# Designing a minibinder for ribosomal protein bL25

The binder covers a broad surface of strands and loops, edged by a helix, on large ribosomal subunit protein bL25 from Gordonia. That surface mixes charged side chains with hydrophobic patches, and the 72-residue minibinder meets it mainly through two helices.

Target sequence: MSDTTPSIAAAIRTGRGKGAARRARREGQVPAVIYGHGTDPKHLLLPRLELNAILRNNGLNAVIDLDIEGSKQLALTRQVDIHPLRDYIEHVDFLVVRRGEKVIVDVPVLVEGTPMGGTLIVQELGSVEIEAEALHIPENIVVDLENAPAGTLVTAGDLNLQDGVTLVTPAEYAVVAVNEATVVAVEDDEDEAEAEEAAAE

Starting binder: SDEEELEALRRRMRYIREKYRIYKALGEKGYLTEEIYEYLMHPYKILVDFMKEDVEEFPDSEELQEIVREVQ

Structure prediction before any mutation:
């Protein structure tokens, strides 16, 4: 992790009513809310391009030093709402955090490697919940399936977590499985059918 | 437009409801300590309460009002 916390200017949104968030987005801003640690919730506006750059460089669980009209506030990016069709940030939820504080976050699970031939990867969880120090959140958790045979099952408890990270997701939950791909006789259909059956060949 | 605003609000509220339900179910099944349960659940209740003003701007949406009632 970088020991430099990214910073971004934020404005308190004073505009209310229908269309205020839409107008802010058209002006290149991202609507947001900040809450937590007994503070009153506030509506914020952040510059879209600068926020995009921070999240690309630090991941979706970034801890950011928000400059709220001259007042500095350390906050975790708790949720980033991305438009499903246009792929831009619609809204961000910020949770107030303090340095050295443990936080609970949802961290993506990335599968790498090519399993053995004749197999199919089924990823049951795209992410897991962990507890980590706010400034030392892993960007992702990697599962290496290189040469993994059929029958391989990786549970949340099997994940390789760095020191200082503890699992919150139940350890017995399946994260990714490598199954046998059942090869069926070719029919006159347009595509080969993949069977998700648990069959030994 | 008002439809775009409503759909953005629906997406936010549906996501909140989904996370709330997941953590509530984990708590009920005994997977979470009381401290972790409160840490995960409390912010969603605060956030939904804060968003009631936004929901009131679309009074014809029963879905939004149901989510507010569910999350409290």
């Amino acid at each position: 992790m970088s020991d430099t916390t990214p910073s971004i200017a934020a404005a308190i949104r004073t505009g209310r009513g229908k269309g205020a968030a839409r107008r802010a987005r058209r002006e290149g801003q991202v609507p947001a809310v900040i809450y937590g640690h007994g503070t009153d919730p506030k509506h914020l506006l952040l510059p879209r391009l600068e926020l995009n750059a921070i999240l690309r460089n630090n991941g979706l669980n970034a801890v950011i030093d928000l400059d709220i009209e001259g007042s500095k506030q350390l906050a975790l990016t708790r949720q980033v709402d991305i438009h499903p069709l246009r792929d831009y940030i619609e809204h961000v939820d910020f949770l107030v955090v303090r340095r050295g504080e443990k936080v609970i976050v949802d961290v993506p699970v990335l599968v790498e490697g090519t399993p053995m031939g004749g197999t199919l990867i089924v990823q049951e969880l795209g992410s897991v919940e962990i507890e980590a120090e706010a400034l030392h959140i892993p960007e992702n958790i990697v599962v290496d399936l290189e040469n993994a045979p059929a029958g391989t099952l990786v549970t949340a408890g099997d994940l390789n977590l760095q020191d200082g990270v503890t699992l919150v997701t139940p350890a017995e939950y399946a994260v990714v499985a490598v199954n046998e791909a059942t090869v069926v006789a070719v029919e006159d259909d347009e595509d080969e059918a993949e069977a998700e059956e648990a069959a030994a060949e | 437009s008002d439809e775009e605003e409503l759909e953005a609000l629906r997406r936010r509220m549906r996501y909140i409801r989904e996370k709330y339900r997941i953590y509530k179910a984990l708590g009920e099944k005994g997977y979470l300590t009381e401290e972790i349960y409160e840490y995960l659940m409390h912010p969603y209740k605060i956030l939904v309460d804060f968003m009631k003003e936004d929901v009131e701007e679309f009074p014809d949406s029963e879905e939004l009002q149901e989510i507010v009632r569910e999350v409290q």

All structures and binding effects here are computed estimates that only experiments could confirm. Each trial mutates the binder and is compared with the reference, the best design so far.

## 1. Position 39

Is predicted binding tighter or looser after mutating tyrosine 39 to valine?

Looser. In the binder's second helix, Tyr39 rests on the target's Val103 and Ile104 and hydrogen-bonds to the Ile104 backbone. The variant has no reliable modelled placement, perhaps because valine is short and lacks a hydroxyl.

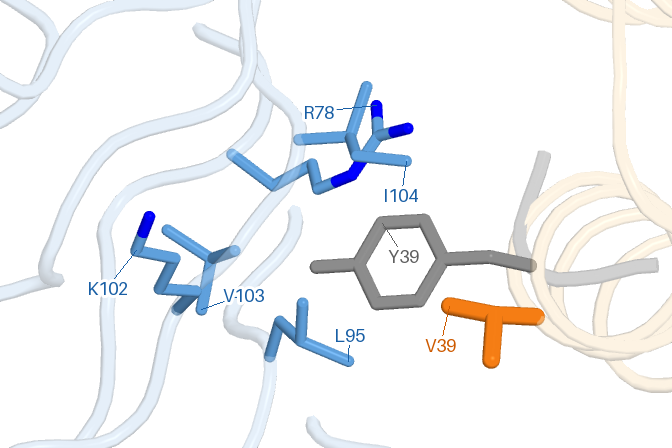
Tyrosine 39 (gray) to valine (orange), with target residues in blue, including Val103 and Ile104. Here and below, any dashes link polar atoms that lie close in one sampled model; only those that persist from model to model count as bonds in the text.

## 2. Positions 15, 36 and 50

What verdict does the prediction give tyrosine 15 to glutamate, isoleucine 36 to leucine and phenylalanine 50 to isoleucine?

Unfavourable; predicted binding goes down. On the target, Tyr15 originally hydrogen-bonds to Gln79, Ile36 touches Ile104, and Phe50 covers Val33, Pro41, Lys42 and His43. The new arrangement is uncertain, and the three effects cannot be separated.

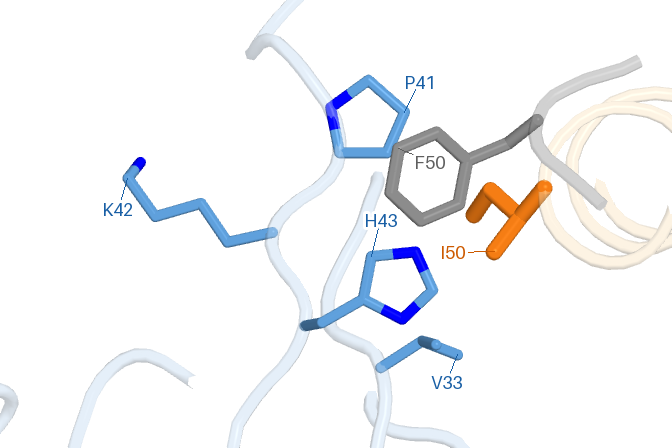
Phenylalanine 50 to isoleucine, with target Val33, Pro41, Lys42 and His43.

## 3. Position 12

Is the arginine 12 to phenylalanine variant predicted to bind better, worse or the same as the reference?

Much worse. From the first helix, Arg12 forms salt bridges with the target's Asp81 and Asp93 and a hydrogen bond with His91. Phenylalanine can do neither, which probably explains why no convincing complex emerges.

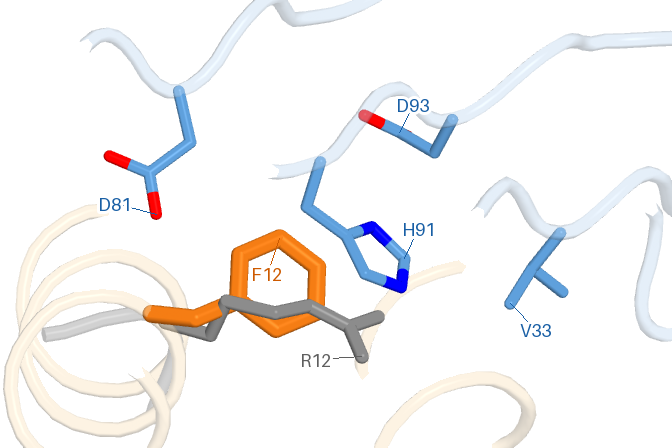
Arginine 12 to phenylalanine, with target Asp81, His91 and Asp93.

## 4. Position 26

Tighter or looser predicted binding after leucine 26 to asparagine?

Far looser. Leu26, in the first helix, nestles against the target's Pro170 and Tyr173. Polar asparagine is likely a poor partner for those rings, and the model cannot place the binder with assurance.

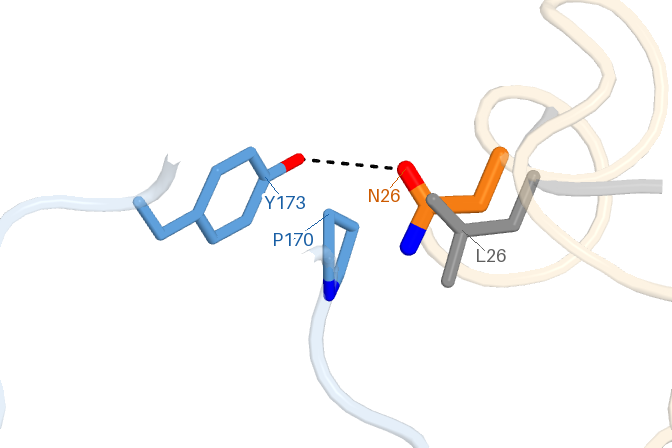
Leucine 26 to asparagine, with target Pro170 and Tyr173.

## 5. Positions 11, 19 and 26

What is the verdict on arginine 11 to tryptophan, lysine 19 to arginine and leucine 26 to valine?

Strongly unfavourable; predicted binding falls sharply. In the reference, Arg11 touches the target's Pro84 and pairs with Glu90, while Lys19 pairs with Asp106 and Glu129. The mutations remove the charge at 11, reshape the one at 19 and shorten the side chain at 26. With no dependable structure, any could be responsible.

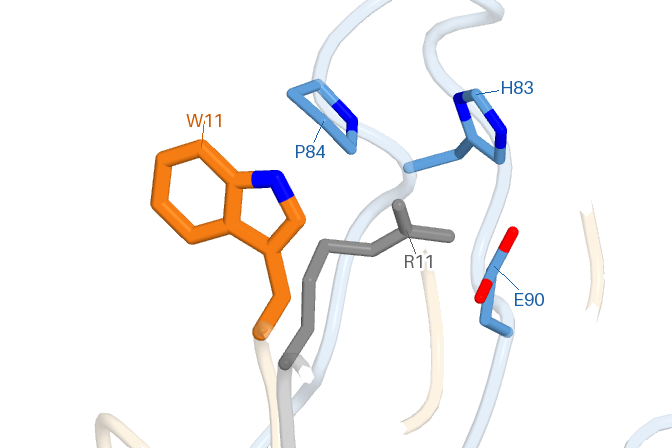
Arginine 11 to tryptophan, with target His83, Pro84 and Glu90.

## 6. Position 15

Does tyrosine 15 to arginine make predicted binding better, worse or the same?

Much better. The tyrosine hydrogen-bonds to the target's Gln79. Arginine stays against Gln79 and forms a salt bridge with Asp81, which the binder's Arg12 now also leans on. Extra positive charge at this acidic spot seems to outweigh a lost salt bridge between binder Glu4 and target Arg22. Arg15 enters the reference.

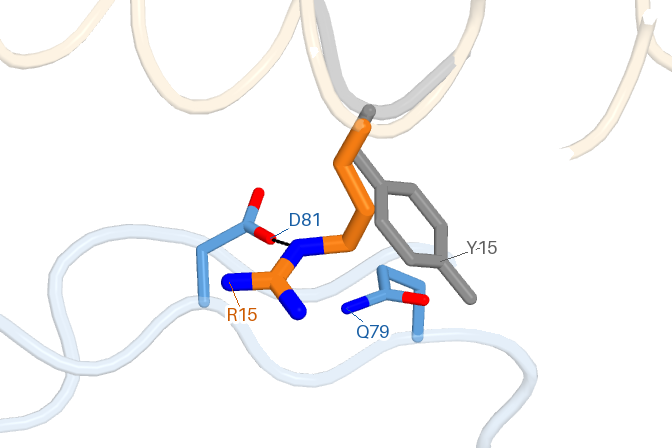
Tyrosine 15 to arginine, with target Gln79 and Asp81.

## 7. Positions 26, 31 and 46

Tighter or looser after leucine 26 to valine, tyrosine 31 to phenylalanine and isoleucine 46 to tyrosine?

Far looser, the prediction says. Tyr31, in the loop between the helices, lies on the target's Pro170 and hydrogen-bonds to Glu172, while Ile46 only grazes Pro41. Losing the hydroxyl, trimming nearby Leu26 or adding bulk at 46 could each hurt, but the variant's placement is too uncertain to tell.

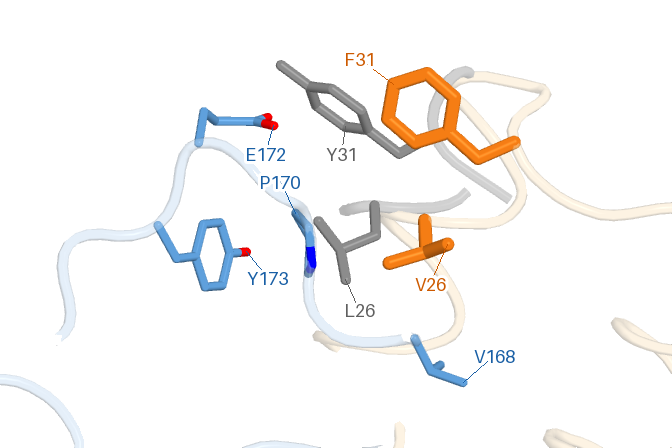
Tyrosine 31 to phenylalanine and leucine 26 to valine, with target Pro170, Glu172 and Tyr173.

## 8. Position 2

What verdict would you give aspartate 2 to asparagine?

Unfavourable; computed binding drops. At the start of the first helix, Asp2 forms salt bridges with the target's Lys18 and Arg22. Asparagine, similar in shape but neutral, merely brushes Lys18, suggesting that the charge matters.

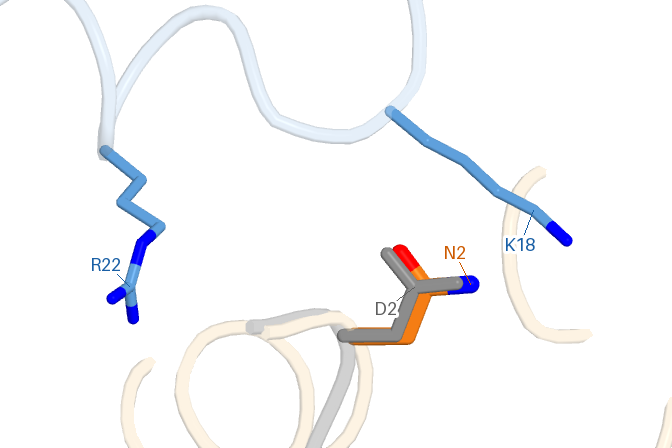
Aspartate 2 to asparagine, with target Lys18 and Arg22.

## 9. Positions 2, 5 and 12

Is a variant with aspartate 2 to glycine, glutamate 5 to tyrosine and arginine 12 to glutamine better, worse or the same?

Much worse in predicted binding, with no trustworthy bound structure. All three original residues make salt bridges, Glu5 with the target's Arg25, and all three replacements are neutral. The damage fits the earlier results at 2 and 12, though each mutation's share is unknown.

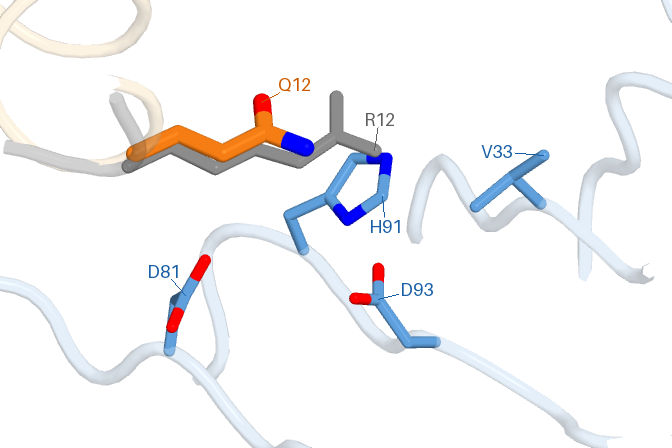
Arginine 12 to glutamine, with target Asp81, His91 and Asp93.

## 10. Position 2

Tighter or looser modelled binding after aspartate 2 to tyrosine?

Looser. Tyrosine finds no lasting contact to replace the salt bridges with the target's Lys18 and Arg22, and the binder's Glu57 loses its backbone hydrogen bond to Lys18. As with asparagine, the missing charge is the likely cause.

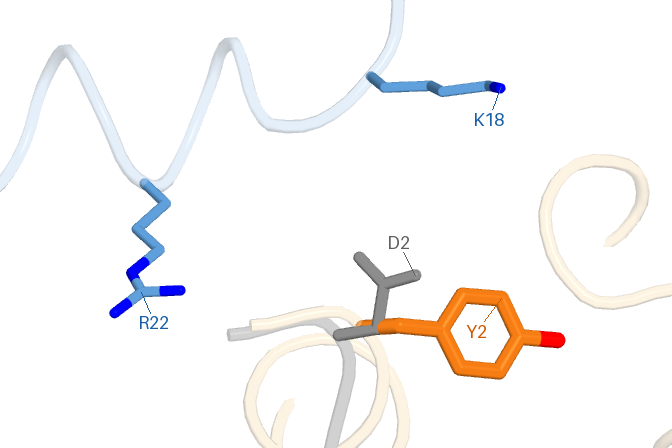
Aspartate 2 to tyrosine, with target Lys18 and Arg22.

## 11. Position 31

What is the verdict on tyrosine 31 to tryptophan?

Strongly unfavourable; expected binding falls steeply. Tryptophan still lies against the target's Pro170 and Glu172, but the hydrogen bond to Glu172 disappears, and the binder's Arg12 stops leaning on Asp81. A larger ring apparently cannot stand in for a well-placed hydroxyl.

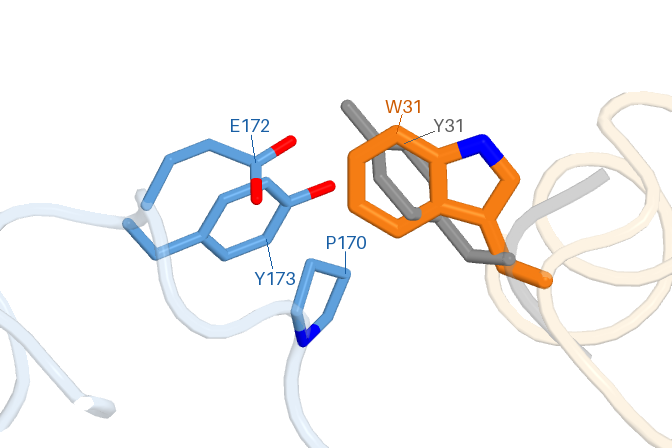
Tyrosine 31 to tryptophan, with target Pro170, Glu172 and Tyr173.

## 12. Positions 5, 13 and 50

Do glutamate 5 to aspartate, methionine 13 to phenylalanine and phenylalanine 50 to leucine leave predicted binding better, worse or the same?

Better. Asp5 trades a salt bridge with the target's Arg25 for one with Arg22 and hydrogen-bonds to the Gly19 backbone. Neither residue at 13 holds a contact with the target. Leu50 keeps Val33 and Pro41 but releases Lys42 and His43.

Nearby, binder Pro43 moves from target Tyr35 to Arg78, binder Tyr44 hydrogen-bonds to Arg78, and binder Ile46 settles on Tyr35. The credit cannot be divided, and all three mutations carry forward.

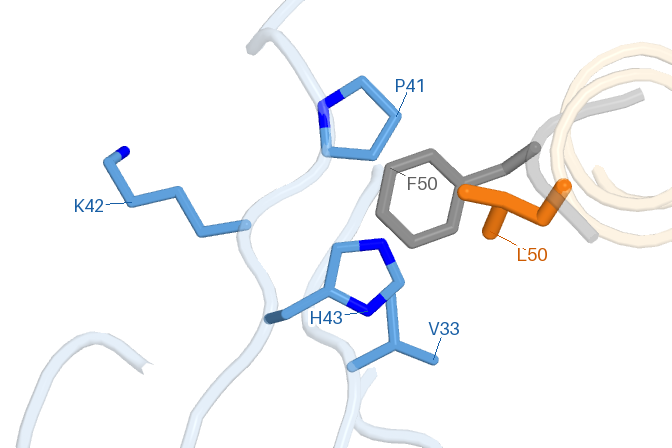
Phenylalanine 50 to leucine, with target Val33, Pro41, Lys42 and His43.

## 13. Positions 11, 12 and 50

Tighter or looser after arginine 11 to tyrosine, arginine 12 to leucine and leucine 50 to arginine?

Far looser, as modelled, and the binder shifts. Tyr11 and Leu12 still touch the target but give up the salt bridges to its Glu90, Asp81 and Asp93. Arg50 leaves its hydrophobic patch and pairs with Asp81, yet sits near the target's positively charged Arg25. Contacts with Arg78 also vanish, and new ones elsewhere apparently fail to compensate.

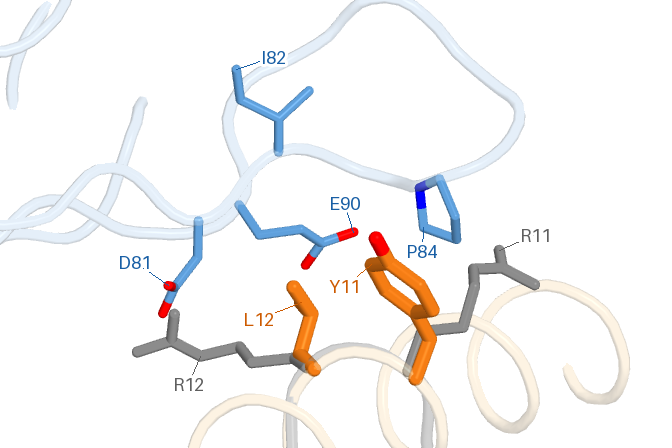
Arginine 12 to leucine and arginine 11 to tyrosine, with the old binder overlaid on the new pose beside target Asp81, Ile82, Pro84 and Glu90.

## 14. Position 22

What verdict would you give isoleucine 22 to tyrosine?

Favourable; predicted binding goes up. Ile22, in the first helix, has no persistent contact with the target, whereas the longer tyrosine just reaches its Glu129 and Tyr173. Such light contacts hardly explain the gain. Tyr22 joins the reference.

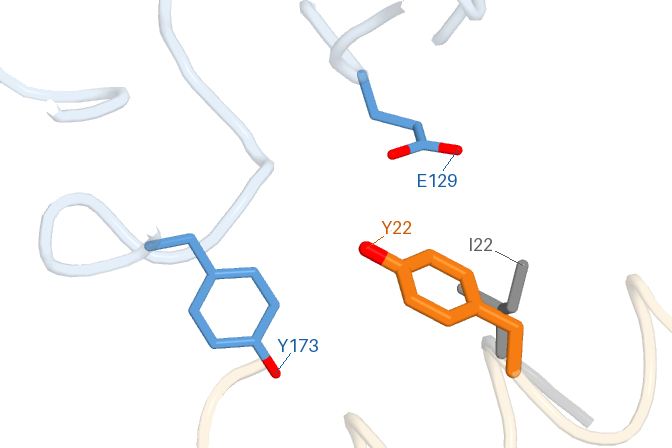
Isoleucine 22 to tyrosine, with target Glu129 and Tyr173.

## 15. Position 50

Is the leucine 50 to asparagine variant expected to bind better, worse or the same?

Much worse. Asparagine abandons the target's Val33 and Pro41 for His43, suggesting that this patch needs a nonpolar partner. The binder's Pro43 slips from Arg78 back to Tyr35, and its Arg15 loses both its packing against Asp81 and a hydrogen bond to the Ile82 backbone.

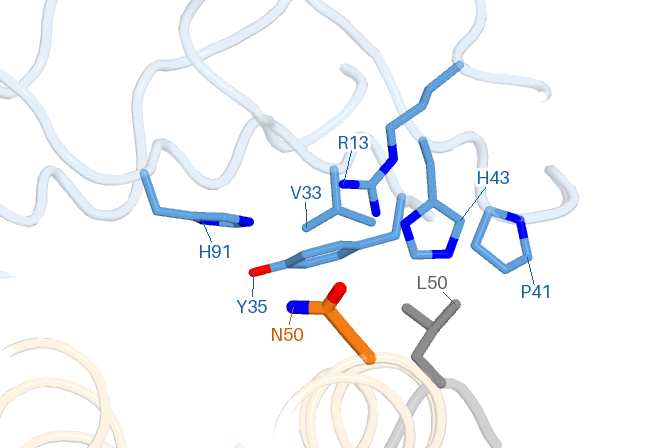
Leucine 50 to asparagine, with target Val33, Pro41 and His43.

## 16. Position 58

Tighter or looser predicted binding after phenylalanine 58 to tryptophan?

Far looser. From a loop after the second helix, Phe58 skims the target's Lys18, and tryptophan presses against it more fully. Other contacts appear too, although binder Pro43 again leaves target Arg78. These changes do not clearly account for so large a loss.

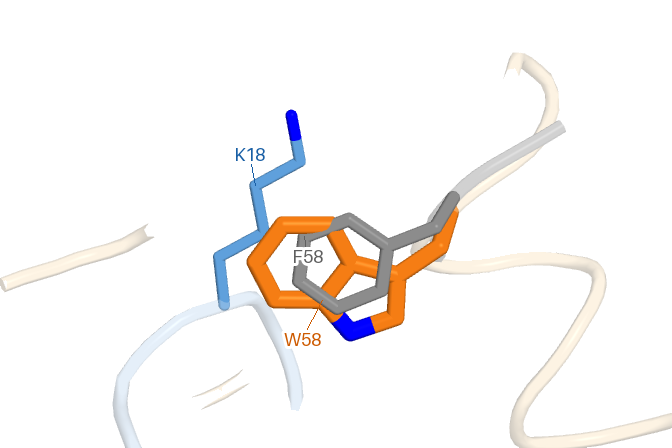
Phenylalanine 58 to tryptophan, with target Lys18.

## What the predictions favor

The best design comes from trial 14 and carries Asp5, Phe13, Arg15, Tyr22 and Leu50. It is predicted to bind far better than the starting design, with a confidently modelled interface.

Final binder: SDEEDLEALRRRFRRIREKYRYYKALGEKGYLTEEIYEYLMHPYKILVDLMKEDVEEFPDSEELQEIVREVQ

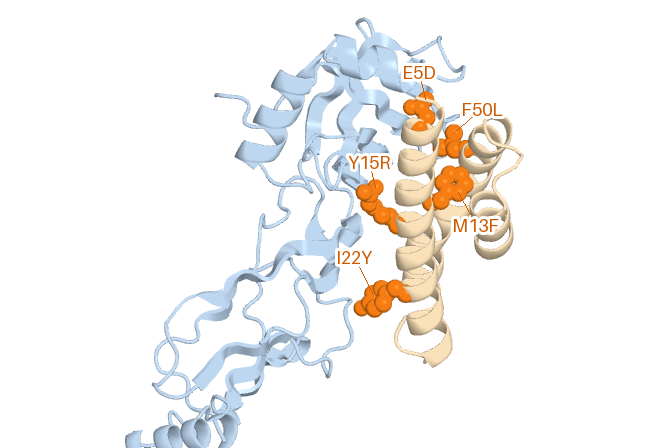
The final complex, with the target pale blue, the binder pale orange and the mutated side chains as orange spheres.

The predictions favor matching the target's charges. Binder Arg12 and Arg15 serve the acidic site around target Asp81 and Asp93, while binder Asp2 and Asp5 meet target Lys18 and Arg22. Binder Arg11 and Lys19 add salt bridges, though neither is tested alone.

They also favor hydrophobic side chains at binder positions 26, against target Pro170 and Tyr173, and 50, against Val33 and Pro41; leucine fills both. Tyrosine is preferred at 31 for its hydrogen bond to target Glu172, at 39 beside target Val103 and Ile104, and, for less clear reasons, at 22.

The changes to avoid, on these predictions, are neutralizing positions 2 or 12, making 26 or 50 polar, shrinking 39 to valine, and enlarging 31 or 58 to tryptophan.